Engineer: The target is the small peptidoglycan-associated lipoprotein from Salipaludibacillus.

Target sequence: MSRMLLIIFMSSCFYLTSCGSQAIVSNYPFLDTDGEEDTAVTILFSDDHDYSTENNYYDALIDVQQKHPNKLSNVNIVSQTDTELVQFYEIEQFPTLLLVDDLEVMLRIEGEKDVTSIYSKLDSTVKKQQERSS

Starting nanobody binder, numbered sequentially: QVQLQESGGGLVQPGGSLRLSCTASESSLIIQEMGWYRQISGKERELVARIQNPNTSTDYSDSVKGRFTITRDNTKNTVYLQMNSLKRGDTAVYYCNAKLITRSGRAEIWGQGTQVTVSS

Here is the predicted structure of the unmutated complex.
């Protein structure tokens, strides 16, 4: 009995996981980059109670966007209260910056970081995308 | 200092069309949302249309839905409002609004406004 329930549950979870991925894009259309190979989706998960640690991320993002125009999407700011997306990407700290391609996390930067560290990781990730495209 | 430059207002007959444009003047920023609000004489400023980043998520007031279209050119930091089938009730000052990220943090800015007058 428990083994049959596990098999049925595992099959249902696999099917529901597929449906869940389509549902997430339906609720968050910015995740669908359909045909934009050279543009990563940029997401900053933010704590509505404390923006003070976000400025280094903004500095780095502006610098990267100026150096690599049109290689990053505009920043999508997601509140900590958006539990669906927070749970989907398993966000445990704020701020958290993600670069995402086809729902897949290409870069994750968590917590308070200095501008140079954030910039270096963003710049490196963008350069890897450009090399794949050429 | 970031500024919004609006253009395209004017006088038009009922049933006519106008296209408003709004450009953010600064390249050292990230734009999260741009939109248009209007103030009809004697009333509070109200949403007309807005477009959020990154991709074309739009919101329209019921009074303009189906007649107005907001679009964005991310390469120019510019938003457009195509206004078709204009009615006398659309007469207002139209204000561009942007929610944006600067090096000093999040900001919201407003344009100076452009007059749209629908009259025969």
């Amino acid at each position: 009995m428990s083994r049959m329930l596990l098999i049925i549950f595992m099959s249902s979870c696999f099917y529901l996981t597929s449906c869940g991925s389509q549902a997430i894009v339906s609720n968050y259309p910015f995740l669908d980059t359909d045909g934009e190979e050279d543009t990563a989706v940029t997401i900053l998960f933010s704590d509505d109670h404390d923006y003070s640690t976000e400025n280094n991320y903004y500095d780095a993002l502006i610098d990267v966007q100026q150096k690599h125009p049109n290689k990053l999407s505009n920043v999508n700011i997601v509140s900590q209260t958006d539990t669906e997306l927070v749970q989907f990407y398993e966000i445990e700290q704020f701020p958290t910056l993600l670069l995402v391609d086809d729902l897949e996390v290409m870069l994750r930067i968590e917590g308070e970081k200095d501008v140079t560290s954030i910039y270096s990781k963003l710049d490196s990730t963008v350069k890897k995308q450009q090399e794949r495209s050429s | 200092q970031v500024q919004l430059q609006e253009s395209g207002g004017g006088l038009v007959q009922p049933g006519g069309s106008l296209r408003l444009s709004c450009t953010a003047s600064e390249s050292s920023l990230i734009i999260q949302e741009m939109g248009w609000y209007r103030q009809i004489s004697g009333k509070e400023r109200e949403l007309v249309a807005r477009i959020q980043n990154p991709n074309t998520s739009t919101d329209y007031s019921d009074s303009v839905k189906g007649r107005f279209t907001i679009t964005r050119d991310n390469t120019k930091n510019t938003v457009y409002l195509q206004m078709n089938s204009l009615k006398r009730g659309d007469t207002a000052v139209y204000y561009c609004n942007a929610k944006l990220i600067t090096r000093s943090g999040r900001a919201e800015i407003w344009g100076q406004g452009t007059q749209v007058t629908v009259s025969s």

Analyst: All structures and outcomes here are computed predictions, unverified by measurement.

Engineer: The first variant is Ile101Phe + Thr102Val, in the binder's CDR3 loop. Ile101 rests against target Tyr58, Val75 and Ile77, while Thr102 grazes Tyr58 and Ile62. True or false: it should outperform the starting design.

Analyst: False, predicted binding is weaker. Phe101 keeps target Tyr58 and Ile77 but loses Val75, and binder Arg103 loses its salt bridge to target Asp59. The ring may fit less neatly than isoleucine, though either substitution could be responsible. The start remains the working design.

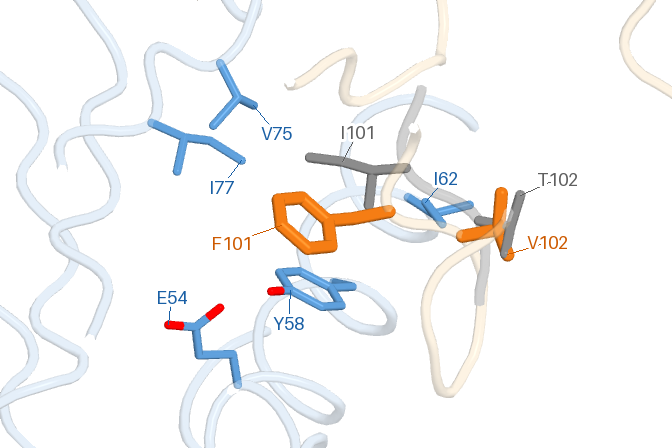
Ile101Phe + Thr102Val near target Tyr58, Val75 and Ile77, with old side chains gray, new ones orange and target residues blue. These views use one predicted model apiece and draw its polar contacts as dashes; some don't hold up in repeat predictions, and the text doesn't count them.

Engineer: In CDR2, Gln52 has no stable target contact, and Pro54 lies against target Phe30. Is the effect of Gln52Ser + Pro54Gly on affinity positive, negative or null?

Analyst: Positive, as predicted, so both enter the working design. Ser52 also lacks a stable contact, but Gly54 forms a backbone-to-backbone hydrogen bond with target Ser73. Binder Gln32 loses its bond to the target's Val75 backbone. Glycine offers flexibility and an amide hydrogen that proline lacks, which may help, although Ser52 could contribute indirectly.

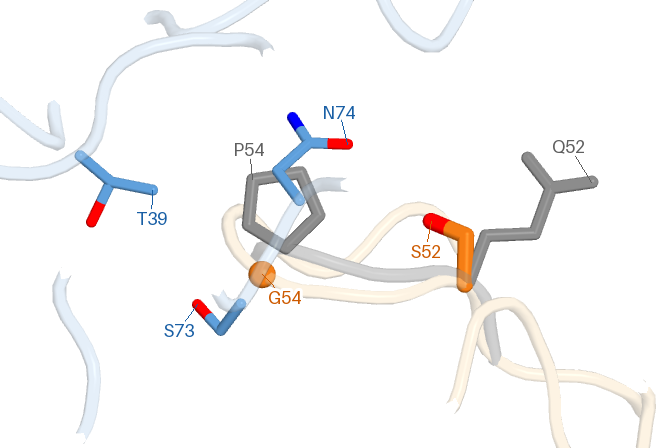
Gln52Ser + Pro54Gly near target Ser73 and Asn74, with the old binder overlaid on the new pose.

Engineer: Gln32, in CDR1, now leans on target Ile77, and Ile101 on target Tyr58 and Ile77. Summarise the binding consequence of Gln32Val + Ile101Tyr.

Analyst: Reduced binding is expected, so neither stays. The binder shifts, with Val32 only skimming the target. Tyr101 leaves Ile77 and meets target Asn55, Tyr58, Asp59 and Ile62, hydrogen bonding to Asp59. That bond may not repay the looser fit of both positions against Ile77.

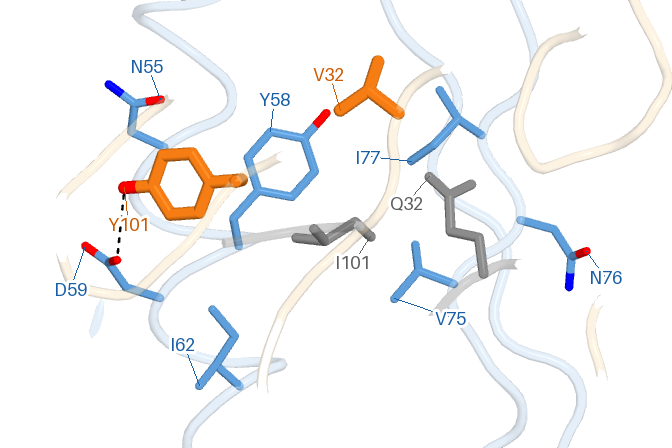
Gln32Val + Ile101Tyr near target Tyr58, Asp59 and Ile77.

Engineer: Ile101Tyr + Arg103Leu replaces the same isoleucine and a CDR3 arginine that forms salt bridges with target Asp59 and Asp63 and touches Ile62. Does it gain or lose affinity?

Analyst: It loses a great deal of predicted affinity and is dropped. The pose moves again, and Tyr101 again gives up target Ile77 while bonding to Asp59. Leu103 touches target Asp59 and Ile62 but cannot pair with acids, which probably adds to the cost.

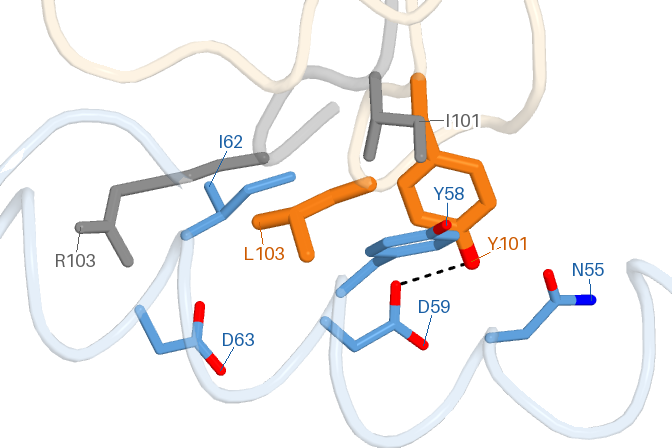
Ile101Tyr + Arg103Leu near target Asp59, Ile62 and Asp63, with the old binder overlaid on the new pose.

Engineer: Leu29Ile + Arg103Tyr changes that salt-bridging arginine and a CDR1 leucine whose backbone bonds to target Gln65. Does it reduce the binder's hold?

Analyst: No, the modelled hold becomes firmer, and both join the working design. Ile29 keeps the backbone bond. Tyr103 lies across target Asp59 and Ile62 and hydrogen bonds to Asp63, suggesting that a ring with a hydroxyl can replace the charge. Other hydrogen bonds may help too: binder Ser27 takes over from Ser28 at target Gln66, while binder Gln32 and Thr56 reach the target backbone at Val75 and Phe30, respectively.

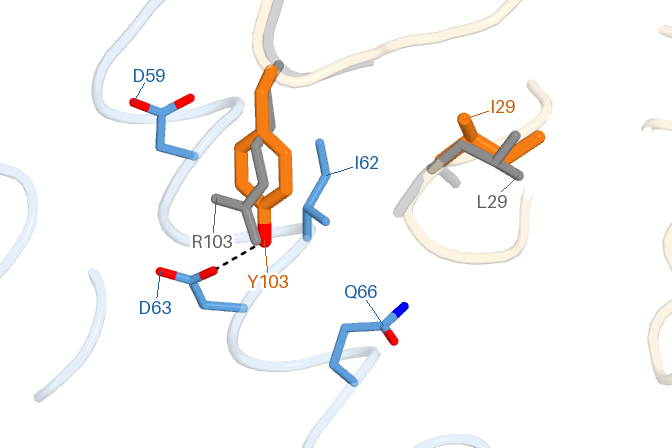
Leu29Ile + Arg103Tyr near target Asp59, Ile62, Asp63 and Gln66.

Engineer: Binder Ser28 brushes target Ile62 and Gln66. Arg106, in CDR3, hydrogen bonds to target Ser46, Tyr51 and Tyr58, rests against both tyrosines and Ile77, and forms a salt bridge with Glu54. True or false: Ser28Tyr + Arg106Tyr would outperform the working design.

Analyst: False, it is predicted to bind far more weakly. In a shifted pose, Tyr28 meets target Gln65, while Tyr106 hardly reaches target Tyr51. Losing arginine's combination of charge, reach and hydrogen bonding is a likely cause. Neither is kept.

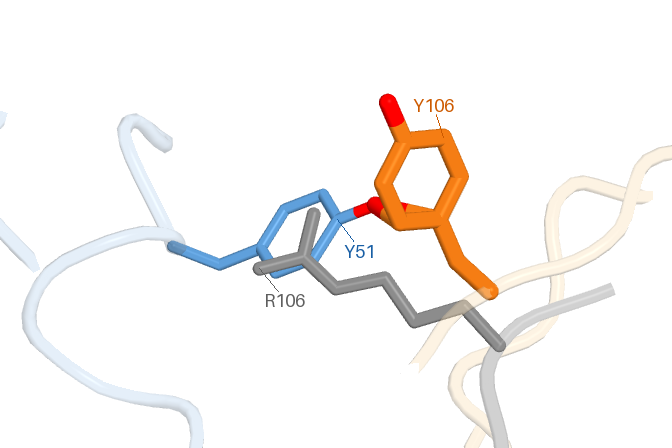
Arg106Tyr near target Tyr51, with the old binder overlaid on the new pose.

Engineer: Ile101Leu + Arg106Met alters two residues that share target Tyr58 and Ile77. Is the effect positive, negative or null?

Analyst: Strongly negative in the prediction, so the working design stands. No reliable pose emerges from which to read contacts. Methionine is long but uncharged, so it presumably cannot replace arginine's polar network, and leucine's different branching may also matter.

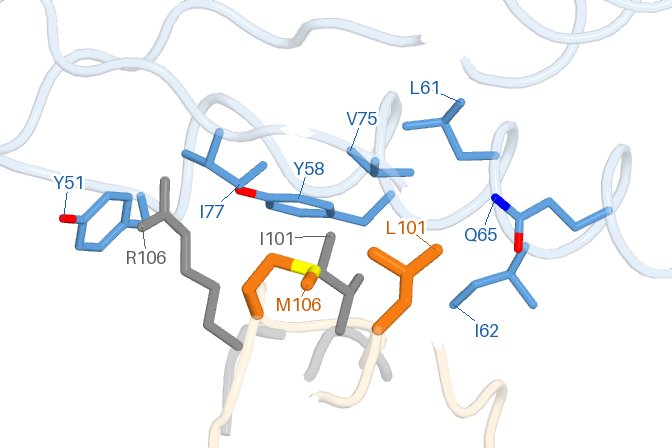
Ile101Leu + Arg106Met with target Tyr51, Tyr58 and Ile77.

Engineer: Binder Gln32 now bonds to the target backbone at Val75 and Ile77, while Asn53, in CDR2, grazes target Asn74 and Asn76. Summarise the consequence of Gln32Lys + Asn53Gln.

Analyst: Greatly reduced binding is predicted, and the pair is discarded. The binder's placement is too uncertain for contacts to explain why. One possibility is that lysine's charge is costly beside the hydrophobic Val75 and Ile77.

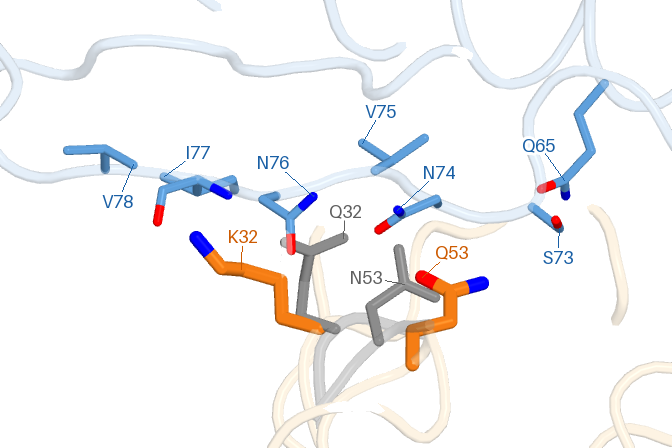
Gln32Lys + Asn53Gln overlaid on the earlier pose, near target Asn74, Val75 and Ile77.

Engineer: Asn53Leu + Ile101Pro replaces that lightly engaged asparagine and the isoleucine against target Tyr58 and Ile77. Is affinity gained or lost?

Analyst: Computed affinity falls sharply, with no dependable pose, and neither carries forward. Proline restricts the backbone and might distort CDR3, but its effect cannot be separated from that of Leu53.

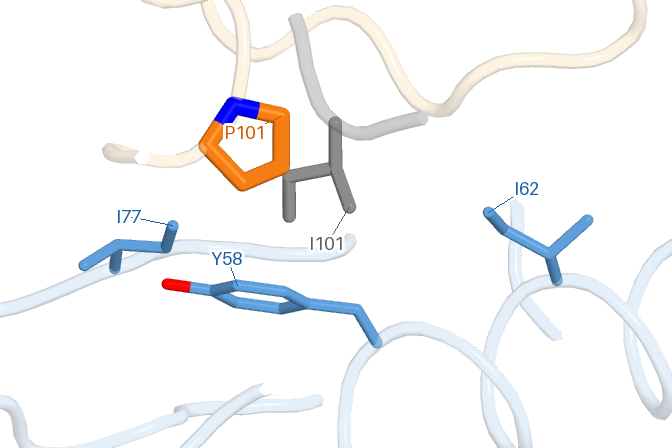
Ile101Pro overlaid on the earlier pose, near target Tyr58, Ile62 and Ile77.

Engineer: Thr56, in CDR2, touches target Pro29 and Phe30 and bonds to the latter's backbone. Binder Tyr103 engages target Asp59, Ile62 and Asp63. Does Thr56Asp + Tyr103Gly weaken the hold?

Analyst: Yes, the predicted hold is much weaker, so both are dropped. Asp56 has no lasting contact, Gly103 only skims the target helix, and binder Ile101 loses target Ile77. Stripping packing and hydrogen bonds from two loops probably explains the decline.

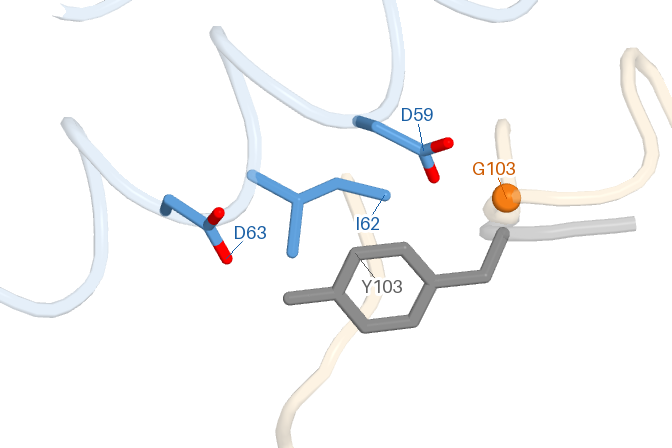
Tyr103Gly near target Asp59, Ile62 and Asp63.

Engineer: Binder Asn53 still grazes target Asn74 and Asn76, and Gly54 now only brushes target Ser73 and Asn74. True or false: Asn53Gly + Gly54Val would bind better than the working design.

Analyst: False, it is expected to underperform and is set aside. The Gly53 backbone bonds to target Asn74, and Val54 rests against that residue, but binder Thr56 loses its grip on target Phe30. A branched residue at 54 may restrict the loop's shape.

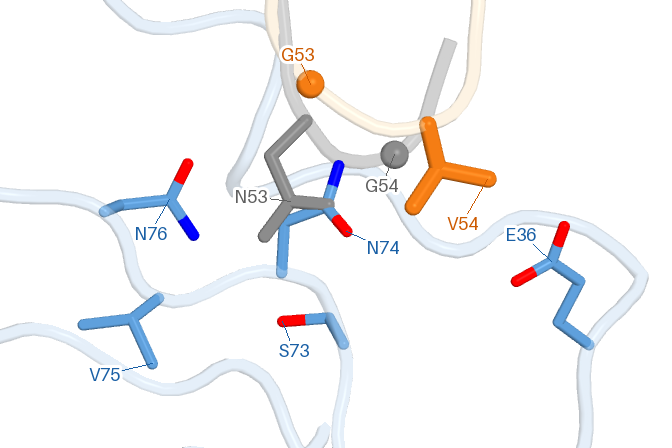
Asn53Gly + Gly54Val near target Ser73, Asn74 and Asn76.

Engineer: Asn53Gln + Gly54Thr changes the same two glancing contacts. Is its effect positive, negative or null?

Analyst: Negative by a large predicted margin, so neither stays. The Gln53 backbone bonds to target Asn74, and Thr54 touches target Asn76. However, binder Ser27, Ile29 and Thr56 lose hydrogen bonds, even as Ser28 regains one. Threonine branches like valine, again suggesting that this loop prefers glycine at 54, though position 53 changes both times.

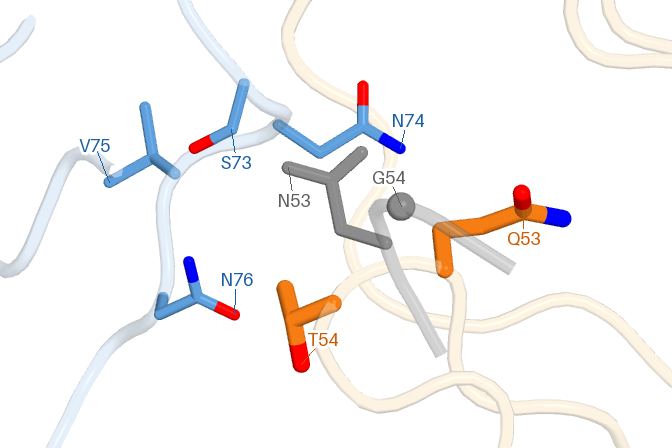
Asn53Gln + Gly54Thr near target Ser73, Asn74 and Asn76.

Engineer: Tyr103Ile + Arg106Ala replaces the tyrosine bonded to target Asp63 and the arginine paired with target Glu54. Summarise the binding consequence.

Analyst: Modelled binding is severely reduced, and the working design is unchanged. There is no trustworthy pose. Neither new side chain can hydrogen bond, so CDR3 plausibly loses its polar anchors on this acidic surface.

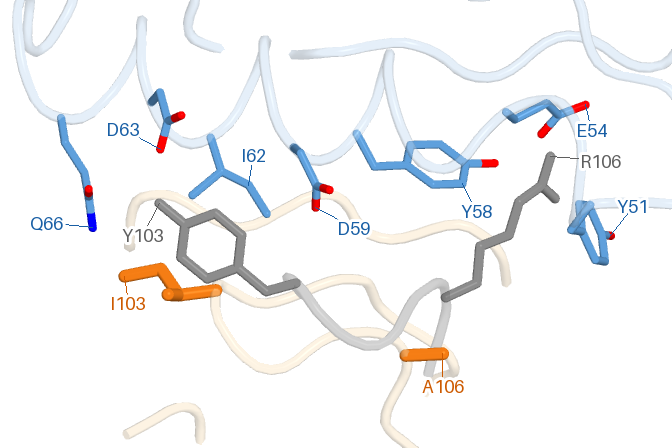
Tyr103Ile + Arg106Ala with target Tyr51, Glu54, Tyr58 and Asp63.

Engineer: Gly105, in CDR3, lightly touches target Asn55 and Tyr58, as binder Asn53 does target Asn74 and Asn76. Does Asn53Arg + Gly105Arg gain or lose affinity?

Analyst: It loses heavily in the prediction and is discarded. Without a credible pose, contacts offer no explanation. Two bulky arginines may simply be hard to accommodate, even on an acidic target.

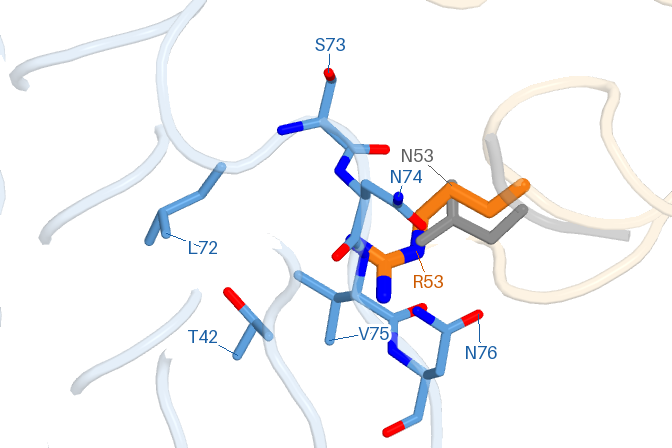
Asn53Arg overlaid on the earlier pose, near target Ser73, Asn74 and Asn76.

Engineer: Ser28Pro + Arg106Tyr changes the serine grazing target Ile62 and Gln66, and the arginine spanning target Tyr51, Glu54 and Tyr58. Does it reduce the hold?

Analyst: Yes, the expected hold is far weaker, the pose is unresolved, and neither is kept. Proline may disturb CDR1, but every variant replacing Arg106 has fared much worse, which points to that arginine without isolating it.

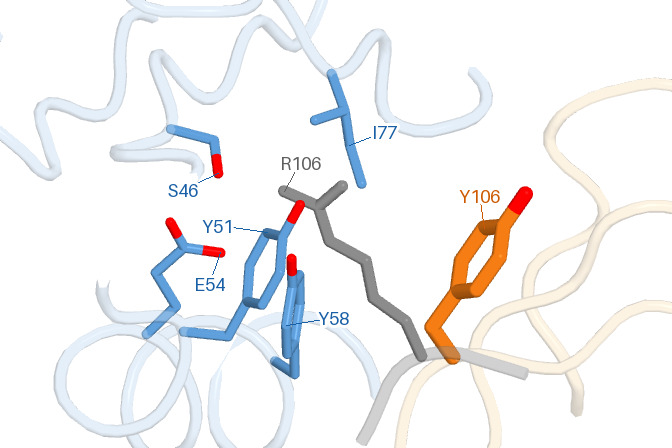
Arg106Tyr with target Ser46, Tyr51, Glu54 and Tyr58.

Engineer: In CDR1, the backbones of Ser27 and Ile29 bond to target Gln66 and Gln65, respectively. True or false: Ser27Ile + Ile29Phe would outperform the working design.

Analyst: False, predicted binding is weaker, so both are dropped. Phe29 keeps its backbone bond, but Ile27 merely brushes Gln66, and binder Thr56 no longer rests against target Phe30. The added hydrophobic bulk seems to find no useful packing to offset the lost bond.

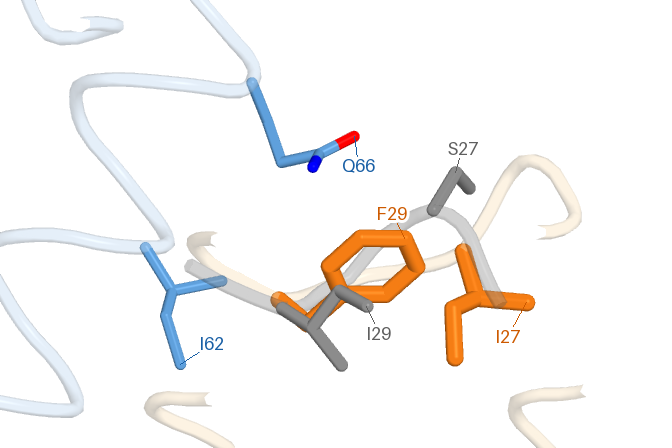
Ser27Ile + Ile29Phe near target Ile62 and Gln66.

Engineer: Gln32Leu + Asn53Gly replaces the glutamine bonded to the target backbone at Val75 and Ile77, and the asparagine skimming target Asn74 and Asn76. Is the effect positive, negative or null?

Analyst: Positive for predicted affinity, and both enter the working design. Leu32 nestles against target Val75 and Ile77, while Gly53 makes only light contacts. Binder Gly54 regains its backbone bond with target Ser73, which the binder's own framework Asn74 now touches, although binder Thr56 loses its hydrogen bond. Leucine probably suits the hydrophobic strand, and glycine may let CDR2 settle, but the credit belongs to the pair.

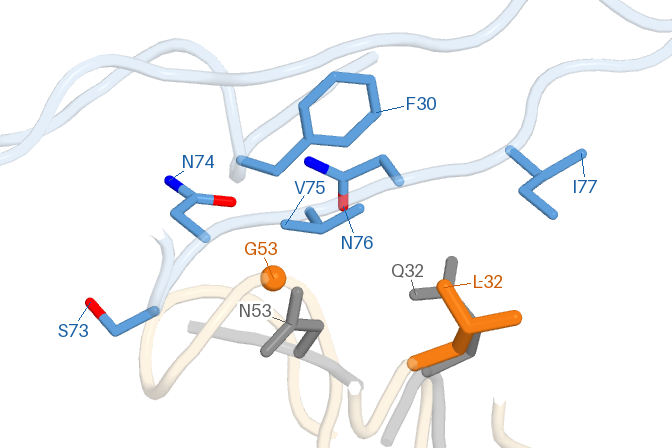
Gln32Leu + Asn53Gly near target Ser73, Val75 and Ile77.

Engineer: Which design is best overall?

Analyst: The one carrying Leu29Ile + Gln32Leu + Gln52Ser + Asn53Gly + Pro54Gly + Arg103Tyr. It is predicted to bind far better than the start, with a confidently modelled interface.

Final sequence: QVQLQESGGGLVQPGGSLRLSCTASESSIIILEMGWYRQISGKERELVARISGGNTSTDYSDSVKGRFTITRDNTKNTVYLQMNSLKRGDTAVYYCNAKLITYSGRAEIWGQGTQVTVSS

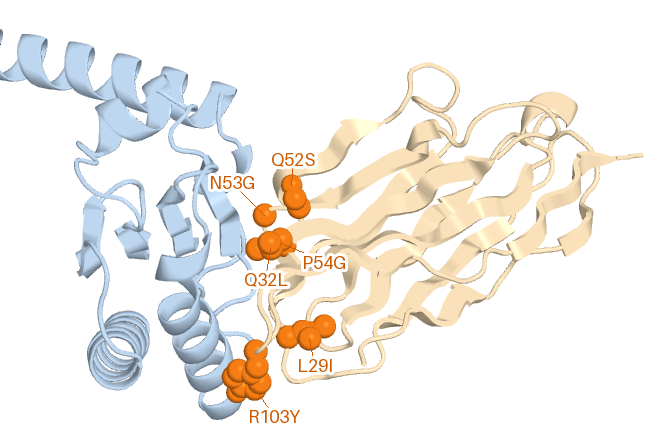
The final complex, with the target pale blue, the binder pale orange and side chains that differ from the start as orange spheres.

Engineer: What does this target want from a binder?

Analyst: The predictions favor aliphatic side chains on its hydrophobic patch: binder Ile30 against target Leu61, Ile62 and Val75, Leu32 against Val75 and Ile77, and Ile101 against Tyr58 and Ile77. Beside the acids, they favor residues that both pack and donate hydrogen bonds: binder Arg106 at target Glu54 and the nearby tyrosines, and binder Tyr103 at target Asp63. Backbone bonds from binder Ile29 to target Gln65 and binder Gly54 to target Ser73 complete the fit, apparently helped by small CDR2 residues.

Because substitutions come in pairs, individual preferences remain inferences. The predictions argue against replacing Arg106, putting aromatics or proline at 101, removing the polar group at 103, placing lysine at 32, or crowding 53 and 54 with larger side chains.